# Binding a RelE/ParE family toxin

A tryptophan on one of the target's strands lies beside a patch formed mostly by helices, and together they make the site for a 90-residue minibinder. The target is a type II toxin-antitoxin system RelE/ParE family toxin from Actinospica.

Target sequence: MPRHKDKETDEEQRRTYWIDWKPAAIDAATLLYREDKLGAQLVLTAVYELGDNPRPGNSANLGRGGLRRLLLGYYRVLYKVSEKNATVTVIMVAKAPHPQ

Starting binder: MTAKEFLKKLAELFKVDGDFEAIEVKEFSSAEELVSELERTEEFKEFQRRLAEKGISVIVIPVLNAVFVFARDKKGKTKTFRIPIERLSQ

A model of the two together, with the target as the first chain:
């Protein structure tokens, strides 16, 4: 009985999300790897981590539909979180000319 | 991990039969070096060609101690895998 009352903090129940990639995001990551290997490594690592934490501190909500943007120095990752499907979908990867 | 072991894992993931015994058994602790060696092998090229005949393209991207595998079919459906190359400490 006592352990059932801790479920209102449901951090333990939402540990893992599937990670899907849109074809355009795969193309962008592939191009990034060819042009900027360290950047690609940073981006792919950060996206993998979204499976365990889809709303990290360096990510911002972009309004509705679960749309979010991950900020990684020069890089931006546009993605969507579906709580119903427990899925993170990577939509776009971009490199800005200046960090931030 | 060796390029032979890695390609066997890919073949299992994509259910592709293949003979990988001719691949040299050289251990890599760097995913970049493993992928570089893998991409030189005729066996990996054949693996990719077999999948392309099924309408599936596959690319591999080394990241730290893992290899990211991206697959895409001709309808645009995608699958992503992350295969760690470290397993000696376990």
């Amino acid at each position: 009985m006592p352990r059932h009352k801790d479920k209102e903090t449901d951090e333990e129940q939402r540990r893992t999300y599937w990670i899907d990639w849109k074809p355009a995001a795969i193309d962008a990551a592939t191009l990034l790897y060819r042009e900027d290997k360290l950047g690609a490594q940073l981006v792919l690592t950060a996206v993998y981590e979204l499976g365990d934490n889809p709303r990290p501190g360096n990510s911002a909500n972009l309004g509705r539909g679960g749309l979010r943007r991950l900020l990684l120095g020069y890089y931006r990752v546009l993605y969507k979180v579906s709580e119903k499907n427990a899925t993170v979908t990577v939509i776009m990867v971009a490199k800005a000319p200046h960090p931030q | 991990m060796t390029a032979k072991e890695f390609l066997k894992k890919l073949a299992e993931l994509f259910k592709v039969d293949g003979d990988f015994e001719a691949i040299e058994v050289k251990e890599f602790s760097s995913a970049e070096e493993l992928v570089s060696e893998l991409e030189r092998t005729e066996e990996f090229k054949e693996f990719q060609r077999r999948l392309a005949e099924k309408g599936i393209s596959v690319i591999v991207i080394p990241v730290l101690n893992a290899v990211f595998v991206f697959a895409r079919d001709k309808k645009g459906k995608t699958k992503t895998f992350r295969i760690p190359i470290e397993r000696l400490s376990q």

All structures and binding changes here are computed predictions, not experimental observations.

The binder meets the target's Trp21 and the nearby helices mainly through its strands, while binder Glu32 forms a salt bridge with target Lys37. Each round is compared with the working design, the best so far. Swapped residues always belong to the binder, and the residues they touch belong to the target.

## The strands and an adjoining loop

Round 1. Loop residue Leu64 grazes target Thr45, and Phe81, on the third strand, has no lasting contact. What does L64P+F81W do?

Prediction: Binding is improved, and this becomes the working design. Pro64 rests against target Gln41, while Trp81 still lacks a steady partner. Proline may stiffen the loop, but neither swap can be credited separately.

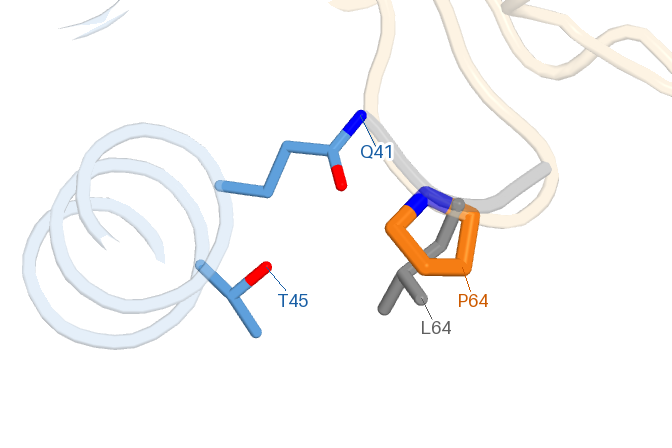
L64P near target Gln41 and Thr45, with the old side chain gray, the new one orange and target residues blue. These views use one predicted model apiece and draw its polar contacts as dashes; the text counts only contacts that most of the models share.

Round 2. Pro62, on the first strand, touches target Tyr33 and hydrogen-bonds through its backbone to Gln41. Arg72, on the second, lies against Pro23 and forms a salt bridge with Asp27. How does P62L+R72F fare?

Prediction: It is a far poorer predicted binder and is dropped. No reliable pose emerges. Losing the charge pair or proline's rigidity could be responsible.

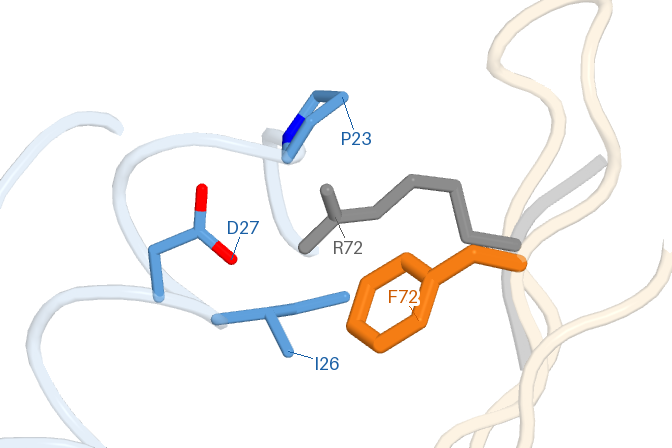
R72F laid onto the earlier design's pose, with target Pro23, Ile26 and Asp27.

Round 3. Thr80, on the third strand, touches target Trp21. What follows from T80M?

Prediction: The swap is predicted to strengthen binding and joins L64P+F81W in the working design. Met80 keeps Trp21 and also reaches Ile19 and Tyr48. Its long, flexible side chain probably covers nonpolar surface that threonine cannot reach.

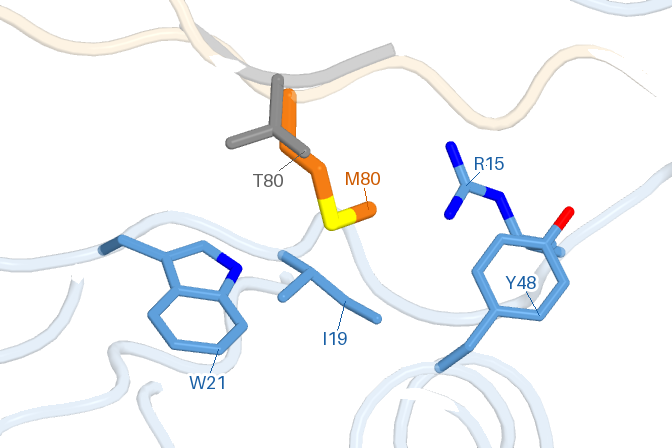
T80M with target Arg15, Ile19, Trp21 and Tyr48.

Round 4. Val63, on the first strand, sits against target Gln41 and Leu44. What about V63T?

Prediction: Binding is essentially unchanged, so valine stays. Thr63 touches the same residues. It closely matches valine's shape, and its hydroxyl seems tolerable beside the polar glutamine.

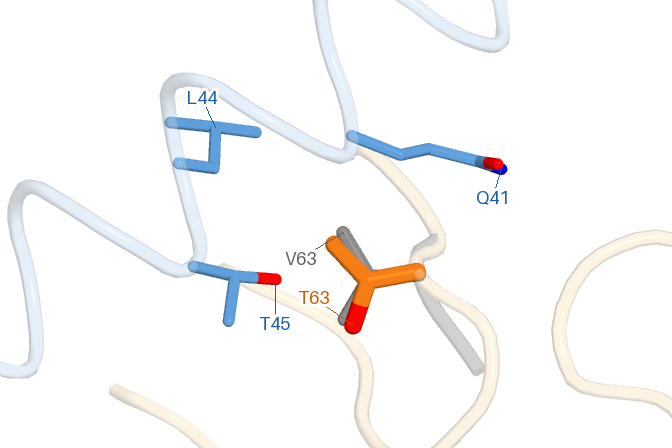
V63T with target Gln41, Leu44 and Thr45.

## The binder's third helix

Round 5. Arg50, on this helix, has no persistent contact with the target. Does R50K matter?

Prediction: Binding stays about level, and arginine is retained. Lys50 finds no partner either, as might be expected when a charge is conserved away from the interface.

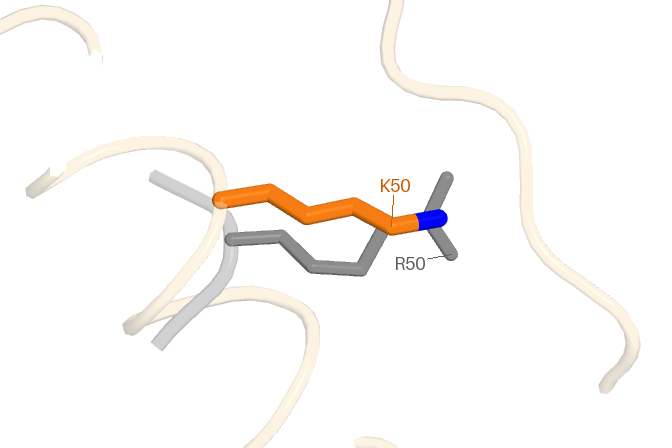
R50K, with no target residue close enough to draw.

## The surface from Trp21 to Tyr48

Round 6. Phe70, on the second strand, nestles against target Trp21, Ile26 and Leu44. What does F70I change?

Prediction: The variant is predicted to bind much worse and is set aside. Ile70 keeps only Trp21, and binder residues 59, 63 and 64 lose contacts too, despite gains elsewhere. Isoleucine probably cannot span this hydrophobic patch as the ring does.

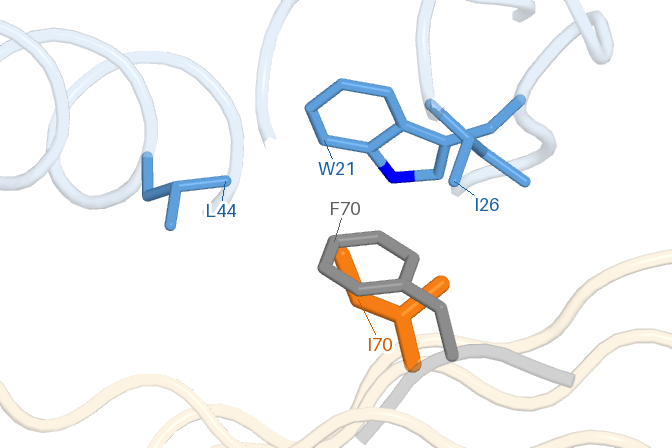
F70I with target Trp21, Ile26 and Leu44.

Round 7. Ile59, on the first strand, touches target Thr30, while Trp81 has no steady partner. How does I59F+W81N compare?

Prediction: Binding is reduced, and neither swap is kept. Phe59 meets Ile26 instead, and Asn81 brushes Tyr48. Binder Val63 loses Leu44, and Arg72 loses its packing against Pro23. The bulky ring may disturb the fit, though either swap could contribute.

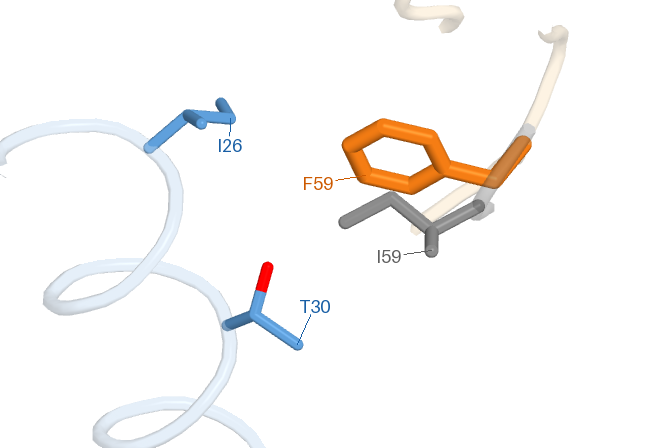
I59F with target Ile26 and Thr30.

Round 8. Arg82, on the third strand, lies against target Tyr48. What is the effect of R82K?

Prediction: It is predicted to weaken binding greatly, so arginine stays. Lys82 still touches Tyr48, although binder Val63 loses Leu44 and Thr78 trades packing on Pro23 for Trp21. Arginine's flat guanidinium group may suit the aromatic ring better, but the contacts do not clearly explain so large a drop.

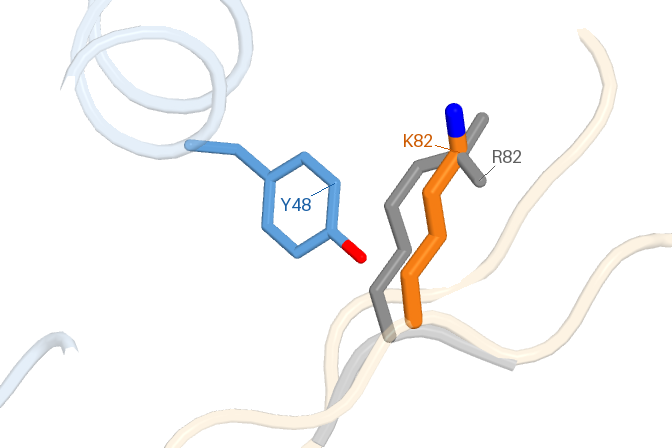
R82K with target Tyr48.

Round 9. Val63 touches target Gln41 and Leu44, and Arg82 touches Tyr48. What happens with V63S+R82Y?

Prediction: This is a much poorer predicted binder and is discarded. The model cannot place it with confidence. Serine gives up valine's branched shape and tyrosine gives up the charge, and their effects cannot be separated.

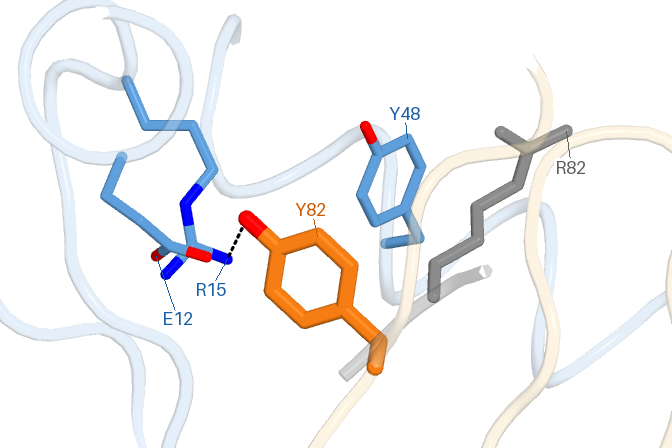
R82Y with target Glu12, Arg15 and Tyr48.

Round 10. Pro64 rests on target Gln41, and Phe70 on Trp21, Ile26 and Leu44. How does P64Q+F70Y do?

Prediction: Binding is sharply reduced, and the pair is dropped. Its pose is uncertain. A looser loop or a hydroxyl in the hydrophobic patch might be the cause.

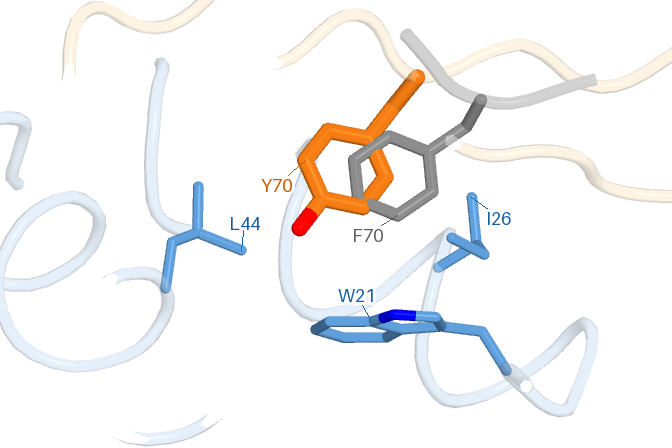
F70Y with target Trp21, Ile26 and Leu44.

Round 11. Ile59 sits against target Thr30. What does its isomer do in I59L?

Prediction: The variant is predicted to bind worse, so isoleucine remains. Leu59 only skims Thr30. Binder Val63 and Pro64 lose contacts, while Lys79 gains a salt bridge with target Asp20. Branching at the beta carbon, which leucine lacks, may help this strand sit well.

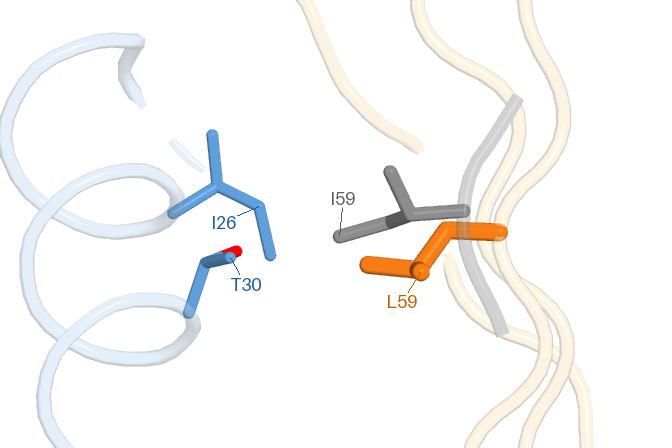
I59L with target Ile26 and Thr30.

Round 12. Phe68, on the second strand, contacts target Leu44 and Tyr48. What comes of F68K?

Prediction: The swap is predicted to weaken binding severely and is rejected. Lys68 keeps Leu44 but loses Tyr48. The binder shifts, breaking the salt bridge from its Glu32 to target Lys37. A slender, charged chain is probably a poor substitute for a ring on this nonpolar surface.

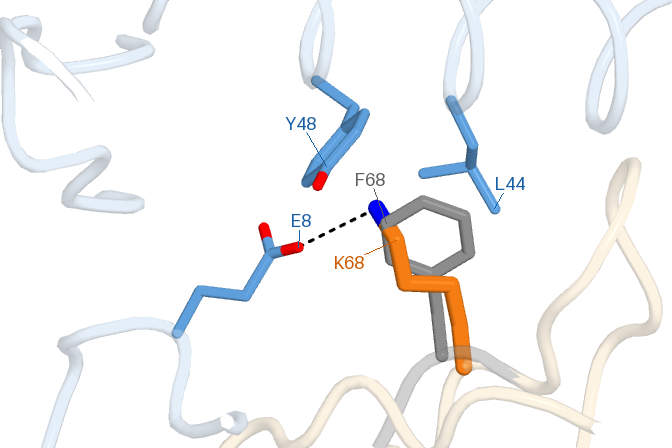
F68K with target Glu8, Leu44 and Tyr48.

Round 13. Ile61, on the first strand, touches target Tyr33 and Leu44. Arg72 pairs with Asp27 and lies against Pro23, now also hydrogen-bonding to that proline's backbone. How does I61V+R72E fare?

Prediction: It is predicted to bind far worse and is not kept. No trustworthy pose is found. Glutamate could repel Asp27, and valine offers less surface for packing, so both may contribute.

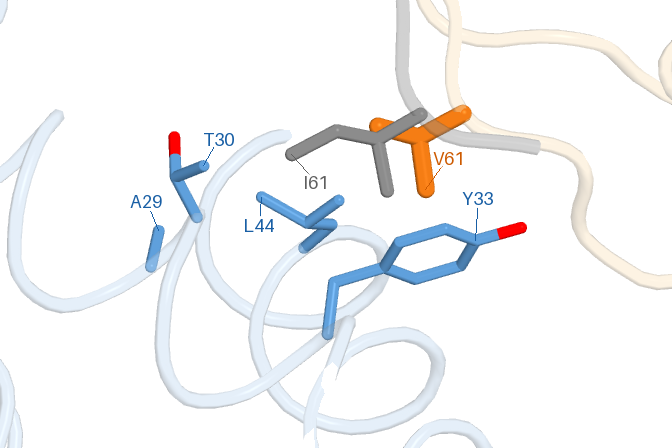
I61V with target Ala29, Thr30, Tyr33 and Leu44.

Round 14. Phe70 covers target Trp21, Ile26 and Leu44, while Arg82 meets Tyr48. What results from F70D+R82A?

Prediction: Binding is reduced, and the working design stands. In a shifted pose, Asp70 leaves the hydrophobic patch to hydrogen-bond with Thr30, and Ala82 still touches Tyr48. The loss is milder than with F70I or R82K alone. The new placement may partly compensate, but the contacts do not settle why.

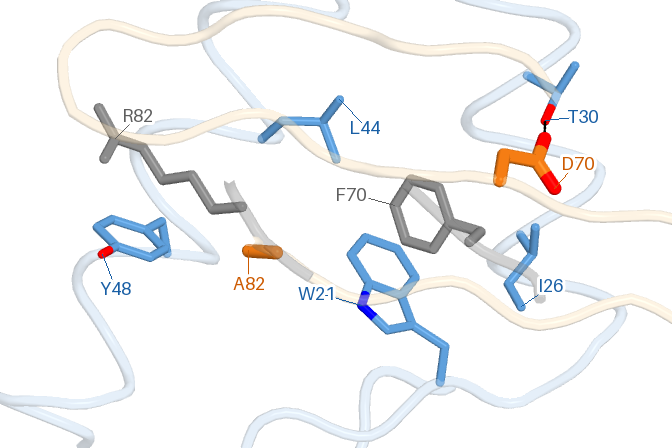
F70D+R82A with target Trp21, Ile26, Thr30, Leu44 and Tyr48.

## Around the target's Asp27 and Thr30

Round 15. Pro62 touches target Tyr33, and Arg72 engages Pro23 and Asp27. What does P62L+R72G bring?

Prediction: It is a far poorer predicted binder and is set aside. The model gives no dependable placement. Glycine removes the salt bridge and may loosen the strand, but P62L again makes the cause ambiguous.

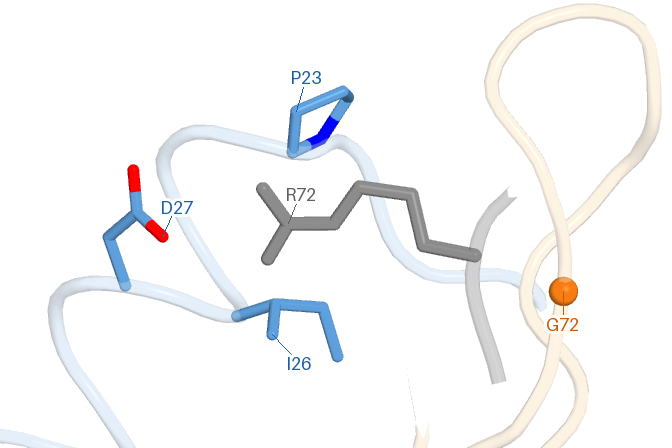
R72G with target Pro23, Ile26 and Asp27.

Round 16. Phe70 meets target Trp21, Ile26 and Leu44, and Trp81 has no lasting contact. How does F70Y+W81R compare?

Prediction: Binding is greatly reduced, so both swaps are dropped. The pose moves, and Tyr70 touches Ile26 and Thr30 and hydrogen-bonds to Asp27, giving up Trp21 and Leu44. Arg81 has no steady partner. The hydroxyl may draw the ring toward polar neighbours, though F70Y is not tested alone.

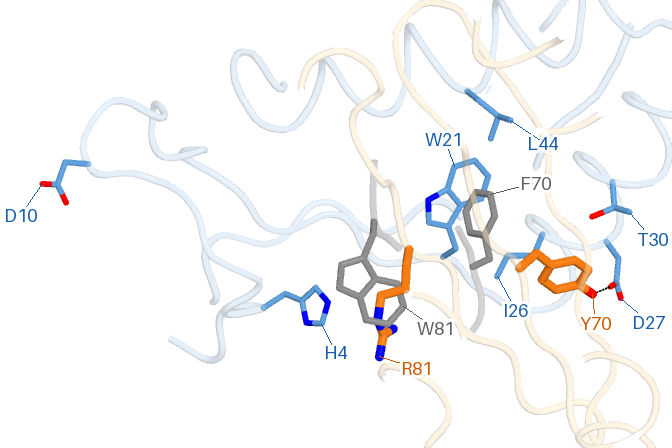
F70Y+W81R with target residues including Trp21, Ile26, Asp27, Thr30 and Leu44.

Round 17. Ile59 rests on target Thr30. What about I59V?

Prediction: Binding is about the same, and isoleucine is retained. The pose shifts, Val59 lightly touches Ile26 and Thr30, and binder Ile61 picks up Ala29. Since valine and leucine both make little contact, beta branching may matter more here than close packing on Thr30.

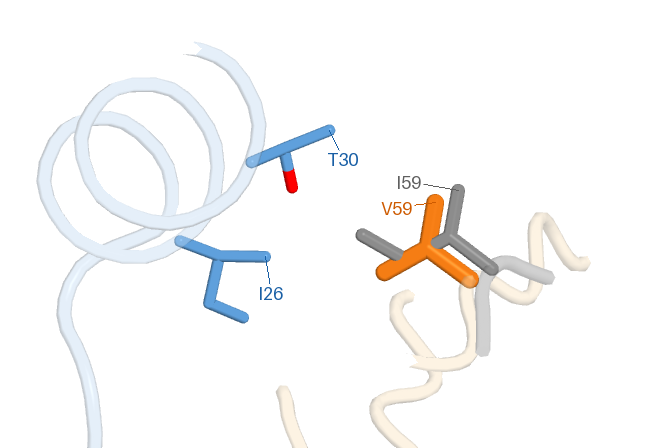
I59V with target Ile26 and Thr30.

Round 18. Arg72 forms a salt bridge with target Asp27, and both packs against Pro23 and hydrogen-bonds to its backbone. What does R72W do?

Prediction: The variant is predicted to bind much worse and is discarded. Trp72 touches Ile26 instead, and the binder moves, losing contacts at its residues 59, 63 and 64. This lone swap suggests that hydrophobic bulk cannot replace arginine's charge and hydrogen bonding.

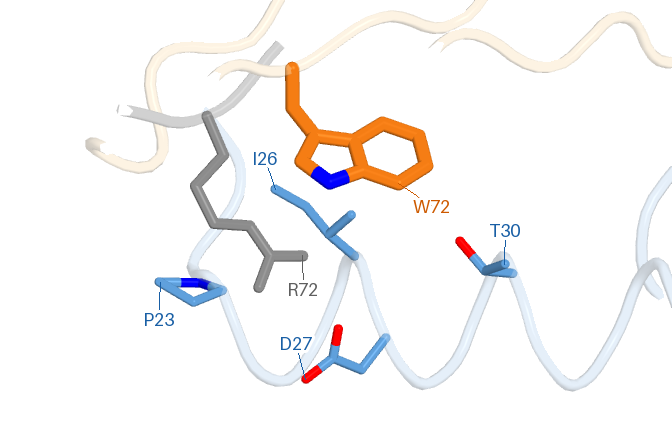
R72W with target Pro23, Ile26, Asp27 and Thr30.

## Beside the target's Gln41

Round 19. Val63 lies against target Gln41 and Leu44. What is the effect of V63L?

Prediction: The swap is predicted to weaken binding greatly, so valine stays. Leu63 keeps the same partners, but the pose shifts. Given the result with threonine, the position probably suits a compact, beta-branched side chain.

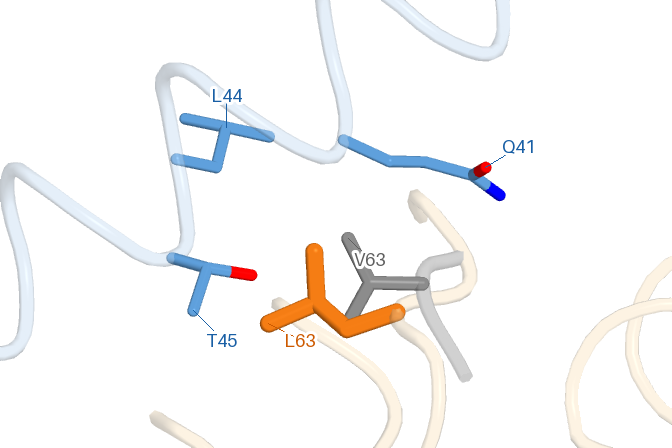
V63L with target Gln41, Leu44 and Thr45.

## The whole interface

The best design comes from round 3 and carries L64P+T80M+F81W. It is a far better predicted binder than the start, with a confidently modelled interface.

Final binder: MTAKEFLKKLAELFKVDGDFEAIEVKEFSSAEELVSELERTEEFKEFQRRLAEKGISVIVIPVPNAVFVFARDKKGKTKMWRIPIERLSQ

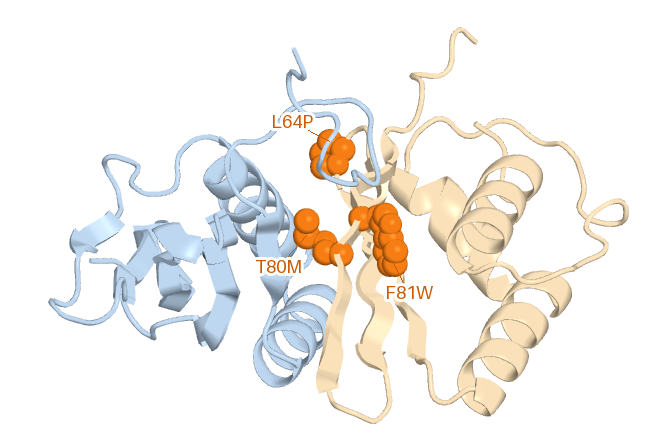
The final complex, with the target pale blue, the binder pale orange and side chains that differ from the start as orange spheres.

The predictions favor hydrophobic cover for the target's Trp21, Ile26, Leu44 and Tyr48. That means phenylalanine at binder positions 68 and 70, and methionine at 80, reaching across to target Ile19. They also favor binder Arg72, facing target Asp27 and Pro23, and binder Arg82, against target Tyr48.

On the binder's first strand, beta-branched residues fare best: isoleucine or valine at 59, and valine or threonine at 63. Binder Ile61, Pro62, Pro64 and Trp81 change only in paired swaps, so their individual value is uncertain. The contacts of binder Glu32 and Thr78 persist in the final design but are not directly tested.

The predictions argue against leucine at binder positions 59 and 63, lysine at 68 or 82, and giving up Phe70 or Arg72. Even swaps that look conservative can carry a large predicted cost on this surface.